The target was pyridoxamine 5'-phosphate oxidase from Nocardia: MWIEPNPTDTEPEPVSGESRPTGHRGSVVDLDRAEAMRLLAQAACGRVVFTRDALPAIRPVRHIVRDDRIIVLVRLISRTTDVVCARDRVVVAYEADDLDPHGRSGWAVVVTGPAHPITDPDLIARYEPMLRSGLDRAGDVVVAIEPTIVSGIALRGGY

The starting design was a 64-residue minibinder: GHAEKVEVYEEFKEAFEEALAYFPKYYEKNKKTISKEEYDEIQLAFRAFRRALEAAYYNVFINN

Here is the predicted structure of the unmutated complex.
Amino acid sequence: MWIEPNPTDTEPEPVSGESRPTGHRGSVVDLDRAEAMRLLAQAACGRVVFTRDALPAIRPVRHIVRDDRIIVLVRLISRTTDVVCARDRVVVAYEADDLDPHGRSGWAVVVTGPAHPITDPDLIARYEPMLRSGLDRAGDVVVAIEPTIVSGIALRGGY
Amino acid sequence: GHAEKVEVYEEFKEAFEEALAYFPKYYEKNKKTISKEEYDEIQLAFRAFRRALEAAYYNVFINN
Repeated sequence: MWIEPNPTDTEPEPVSGESRPTGHRGSVVDLDRAEAMRLLAQAACGRVVFTRDALPAIRPVRHIVRDDRIIVLVRLISRTTDVVCARDRVVVAYEADDLDPHGRSGWAVVVTGPAHPITDPDLIARYEPMLRSGLDRAGDVVVAIEPTIVSGIALRGGY
Repeated sequence: GHAEKVEVYEEFKEAFEEALAYFPKYYEKNKKTISKEEYDEIQLAFRAFRRALEAAYYNVFINN
């Protein structure tokens, strides 16, 4: 994959094996953080991947991006004697994409980082209406995901 | 930095892999609520996600 450039700056050669009649192709381009977060912000939905009750979970959710955080409605912990502030953080992954069905074009972004319930009533009131969708489940609360690791790819329309 | 990224990834991966390792035992105890087909589909989805995650973060953990 990427190798940090040498100070002498000899660029690596393109991967050999591009044999299609239409010239260069197979374009998987790594996205920098800013572009990955921008694409994520333009998407409306993604999937939160986490554990709950020692079981793996994937939740499709609507999201927004605000202040370099991904905001979703989700319940990250089981049992809910008090959903408000049980644990301060759960590390999750978040994925969103806009790939064509055969993966020839589009983009995908994966974020990994700590997620926290938002407990500020003013922020909850602001964000919750923006997040409501048919994907909601009982007990979902407003959660912020901090994007500690951001990775993204774009697939240029091959030819 | 790099150390923070490694720590965050390892925390996620450890919890996720433990849950995946436990899931077959959970299924055996809960066959009334989880069909074999649902179990297989969930397994495939999580395994596909794990491969995608490792591929996406390869540079964080191998080269950088």

The site lay mostly on the target's strands, taking in Asp30, Val49 to Thr51, Leu55 to Ile58, Val90, Val91, Ala93, Glu95, Val110, Thr112 to Pro114 and Thr148 to Ser151, with Ile3, Ala54 and Arg137 in loops. Every structure and outcome here was computed rather than measured.

Each mutant was compared with the best design so far, which we'll call the baseline. The starting design had no reliable placement on the target, so its residues had no contacts we could assign.

## Position 20

We began in the binder's first helix with L20V, which shortened a hydrophobic side chain. In simulations, this mutant was predicted to bind less favorably than the baseline. It too lacked a reliable pose, though valine's lower helix propensity may have mattered.

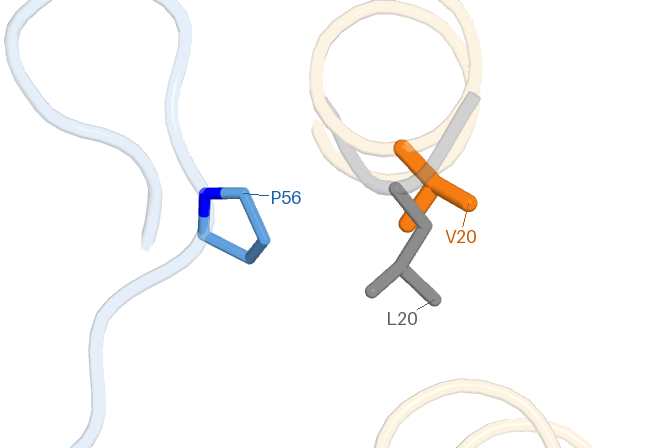
L20V is shown near target Pro56, with the old side chain gray, the new one orange and target residues blue. Throughout, dashed lines are the polar contacts of just the one model drawn; the text counts only contacts that most of the models share.

## Position 19

Next door, A19H replaced a methyl group with a polar ring. The swap was predicted to lower affinity. The pose remained uncertain, and perhaps this position had little room to spare.

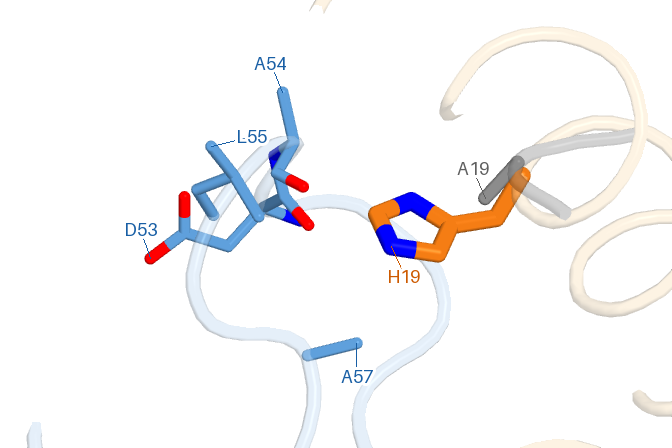
A19H is shown with target Asp53, Ala54, Leu55 and Ala57, the old binder overlaid on the new pose.

## Position 12

F12Y added a hydroxyl to an aromatic ring in the same helix. When modelled, it hurt binding. With neither design firmly placed, there were no contacts to explain why.

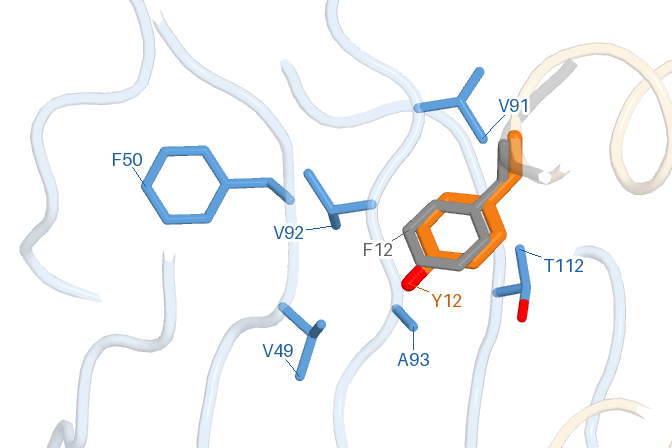
F12Y is shown with target Val49, Phe50, Val91, Val92, Ala93 and Thr112.

## Position 56

In the second helix, A56S made a small side chain polar. The change was predicted to be about neutral for affinity. The binder still had no settled position, and we kept alanine.

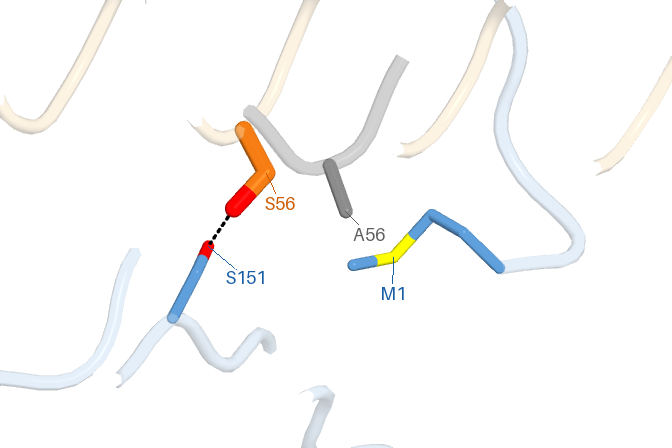
A56S is shown with target Met1 and Ser151.

## Position 11

E11V traded a first-helix acid for a branched hydrophobic residue. In simulations, the mutant was predicted to bind less favorably. No dependable contacts emerged, and again valine may have suited the helix poorly.

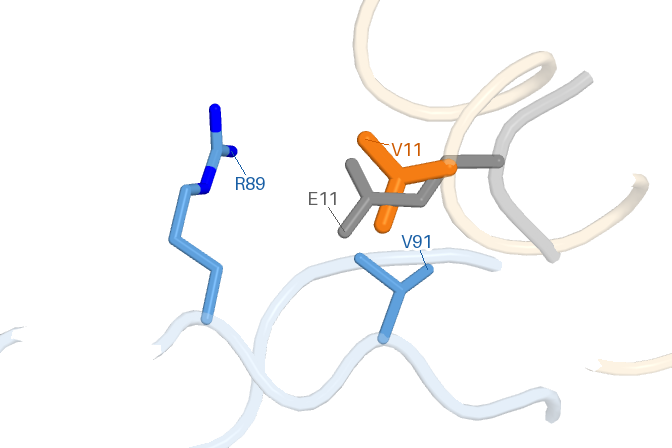
E11V is shown with target Arg89 and Val91.

## Positions 9, 11 and 15

Y9R/E11D/A15K put two positive charges on the first helix and shortened an acid. The combination was predicted to lower affinity. The pose stayed unresolved, and we couldn't separate the three effects.

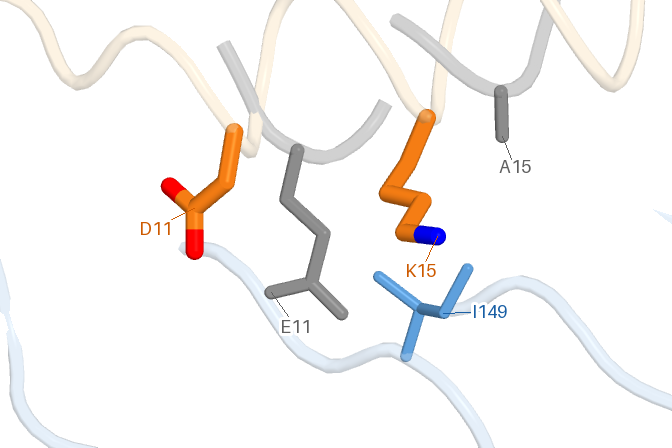
E11D and A15K are shown with target Ile149, the old binder overlaid on the new pose.

## Positions 15, 26 and 52

Still on the starting design, A15Q/Y26W/A52N enlarged a first-helix aromatic and put an amide on each helix. When modelled, this helped binding, and the mutant became the baseline.

Now we had a pose to read. Binder Gln15 made a backbone hydrogen bond with target Thr51, and Trp26 lay against target Leu55. Binder Asn52 touched target Met1 and hydrogen-bonded to its backbone. A broad ring on a leucine and added polar contacts could plausibly anchor the helices, but no single swap can take the credit.

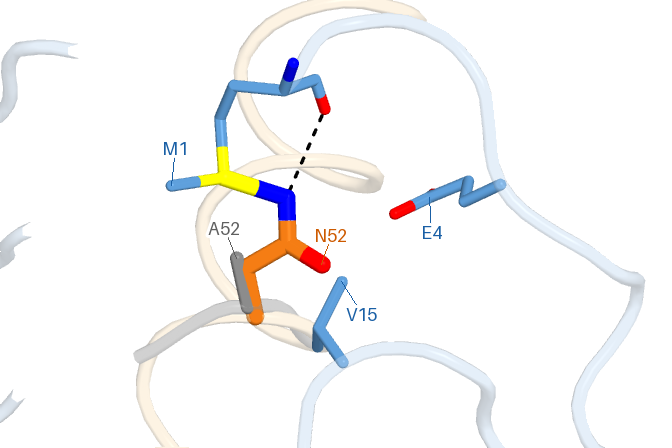
A52N is shown with target Met1, Glu4 and Val15, the old binder overlaid on the new pose.

## Positions 19 and 48

A19N/A48L enlarged two alanines. Binder Ala19 sat against target Thr51, Leu55 and Pro56, while Ala48 grazed target Glu4. Predicted affinity fell sharply, and the pose became unreliable. Crowding at position 19 would fit the earlier histidine result, although the leucine could also have been responsible.

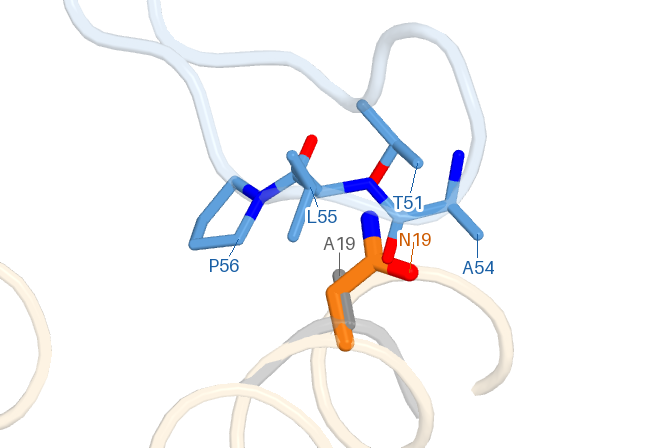
A19N is shown with target Thr51, Ala54, Leu55 and Pro56, the mutant overlaid on the earlier pose.

## Positions 4, 5 and 11

E4D/K5R/E11P changed three first-helix contacts. Binder Glu4 touched target Thr148, Lys5 touched target Ile149, and Glu11 lay on target Val91 while forming a salt bridge with Arg89. In simulations, the mutant was predicted to bind far less favorably and lost its defined pose. Proline was the natural suspect, since it removes the charge and disrupts helical hydrogen bonding, but it wasn't tested alone.

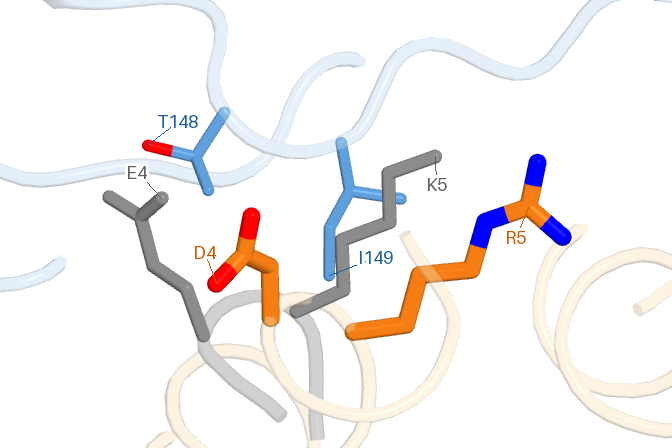
K5R and E4D are shown with target Thr148 and Ile149.

## Position 8

V8W put a large ring where binder Val8 nestled against target Thr112 and Thr148. The swap was predicted to lower affinity greatly. No reliable placement survived, which suggested that tryptophan was too bulky for a close fit between helix and strands.

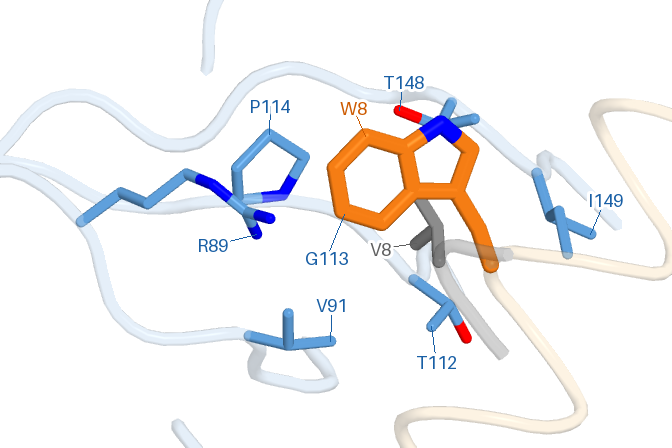
V8W is shown with target Arg89, Val91, Thr112, Gly113, Pro114, Thr148 and Ile149.

## Position 14

E14K reversed the charge of a first-helix residue with no persistent target contact. It helped computed binding greatly, and we carried it forward.

Lys14 made no lasting contact either. Elsewhere, binder Glu11 gained packing against target Arg89, while binder Tyr57 lost a hydrogen bond to the backbone of target Val110. Those changes hardly explain so large a gain. Relief of repulsion along an acid-rich helix is one possibility.

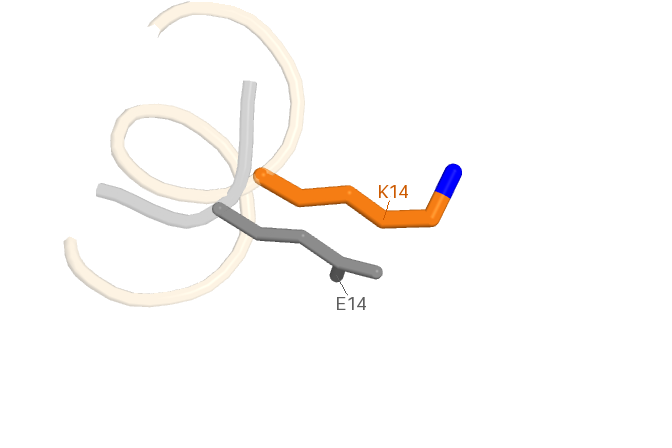
E14K is shown, with no target residue close enough to draw.

## Position 5

K5E made the opposite charge reversal at binder Lys5, which rested on target Ile149. Predicted affinity dropped steeply, and the pose was no longer dependable. Lysine's long hydrocarbon stem may have suited isoleucine better, or another acid may have strained the helix.

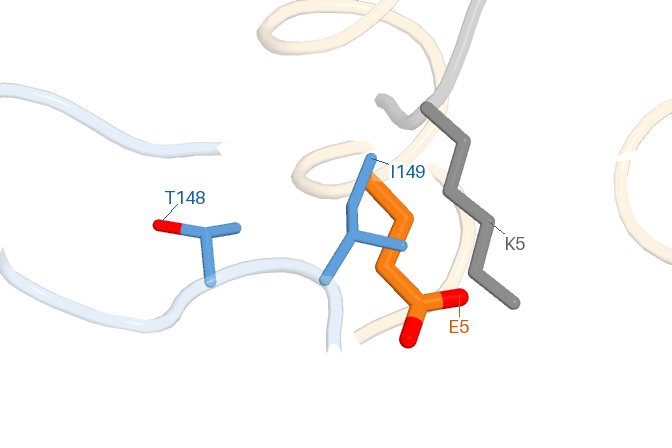
K5E is shown with target Thr148 and Ile149.

## Position 59

N59A trimmed a second-helix residue that had no stable contact with the target. In simulations, the mutant was predicted to bind more favorably, and it became the baseline.

Ala59 only brushed target Asp30. However, binder Phe16, Ala45 and Phe49 gained packing on target Pro56, Ile58 and Glu95, respectively. Binder Glu11 lost its packing on target Arg89, as did Tyr22 on target Ala54. Alanine favors helices more than asparagine does, so it may have helped this helix settle.

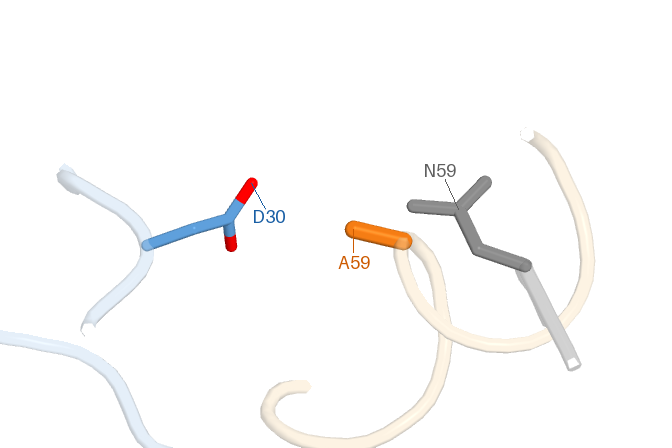
N59A is shown with target Asp30.

## Position 12 with tryptophan

F12W enlarged binder Phe12, which by now lay on target Val49, Val91, Val92, Ala93 and Thr112. The swap was predicted to enhance affinity, and we kept it.

Trp12 retained those neighbors and reached target Phe50 as the pose shifted. Binder Lys5 gained target Thr148, Val8 gained target Ile149, and Gln15 exchanged its bond with target Thr51 for one to the Val91 backbone. The Glu11 salt bridge went, as did binder Phe16's contact with target Val49. The benefit could have come from covering more hydrophobic surface or from reseating the helix.

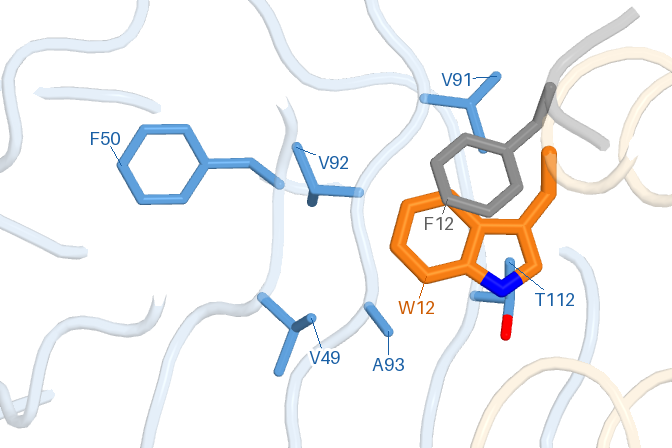
F12W is shown with target Val49, Phe50, Val91, Val92, Ala93 and Thr112, the old binder overlaid on the new pose.

## Position 5 on this baseline

K5E came up again, with binder Lys5 now touching both target Thr148 and Ile149. When modelled, it hurt binding badly. Glu5 touched the same two residues, but in a different pose. The contacts alone didn't explain the loss, though two matching outcomes pointed toward the charge.

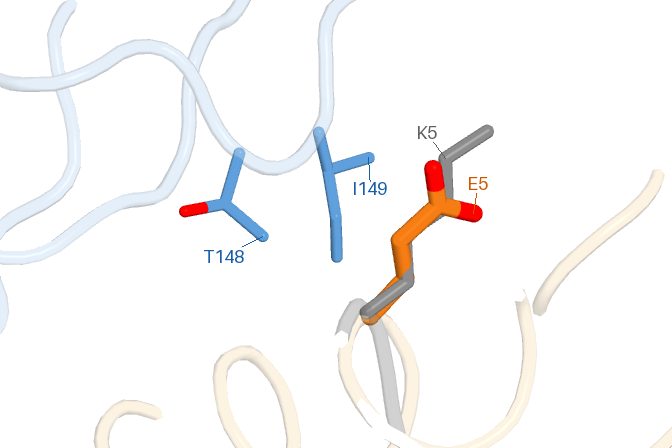
K5E is shown beside target Thr148 and Ile149.

## Position 9

Y9F removed the hydroxyl from binder Tyr9, which only skimmed target Ile149. This was predicted to reduce affinity greatly.

Phe9 lightly touched target Thr112 and Ile149, and the pose shifted. The Glu11 salt bridge returned, binder Trp12 hydrogen-bonded to the backbone of target Val49, and Gln15 switched back to target Thr51. Binder Lys5 lost target Thr148, and Trp12 lost target Phe50. Added polar contacts thus didn't guarantee a better prediction, and the hydroxyl's role remained unclear.

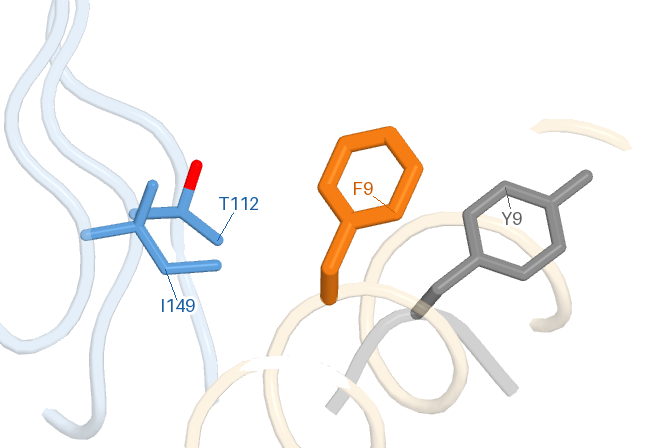
Y9F is shown with target Thr112 and Ile149.

## Positions 12 and 22

W12A/Y22K removed two first-helix aromatics. Binder Trp12 covered the target patch around Val49, Phe50 and Val91 to Ala93, while Tyr22 lay on target Ala54 and Leu55. In simulations, the mutant was predicted to bind more favorably, and it became the baseline.

Ala12 just grazed target Val91 and Thr112, and Lys22 kept only target Ala54. Binder Tyr58 gained target Asp30, while Gln15 lost target Val91 and Ala48 lost target Val49. So many losses don't explain a gain. The helices may have seated differently, or the added positive charge may have helped, but neither swap was isolated.

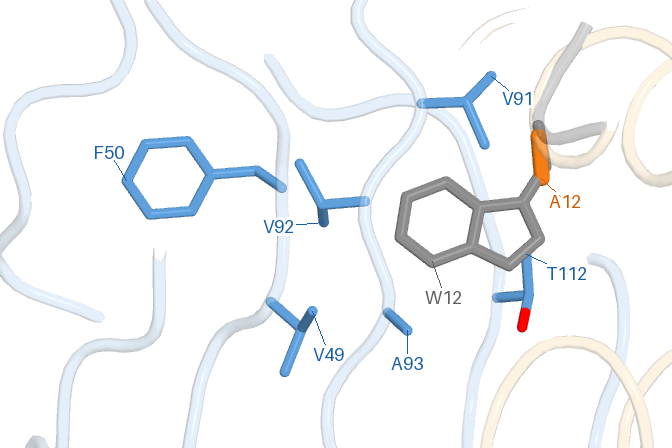
W12A is shown with target Val49, Phe50, Val91, Val92, Ala93 and Thr112.

## What the predictions favor

That mutant was the best overall, carrying F12A/E14K/A15Q/Y22K/Y26W/A52N/N59A. It had a confidently modelled interface and was predicted to bind far better than the start.

Its sequence was: GHAEKVEVYEEAKKQFEEALAKFPKWYEKNKKTISKEEYDEIQLAFRAFRRNLEAAYYAVFINN

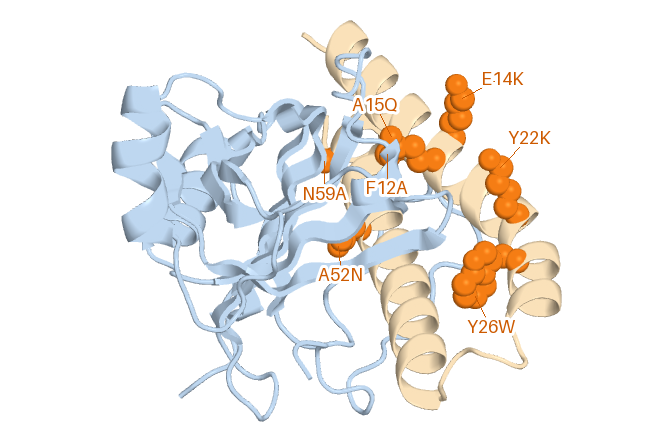
The whole final complex is shown with the target pale blue, the binder pale orange and side chains that differ from the start as orange spheres.

The predictions favor two helices lying across largely uncharged strands. On the first helix, Glu4, Lys5 and a compact Val8 met target Thr148, with Lys5 and Val8 also reaching Ile149, and Val8 touching Thr112. Binder Glu11 rested on target Val91, Lys22 on Ala54, and the broad Trp26 ring on Leu55.

The second helix supplied mostly hydrophobic side chains, few of them tested by swaps. Binder Ile42, Ala45 and Phe46 gathered at target Pro56, and Phe49 covered target Val49 to Thr51. Binder Asn52 and Ala55 met target Val110, Ala56 and Val60 met Ile149, and Ala59 met Ser151. At target Asp30 the partners were polar, with binder Tyr58 forming a hydrogen bond and Asn63 alongside.

Within the binder, the predictions favor lysine at 5 and 14, tyrosine at 9, and alanine at 19 and 59. They argue against bulk at 8, an acid at 5 and, less directly, proline at 11. Position 12 followed no simple size rule, since tryptophan improved on phenylalanine, yet the best design had alanine there together with Lys22.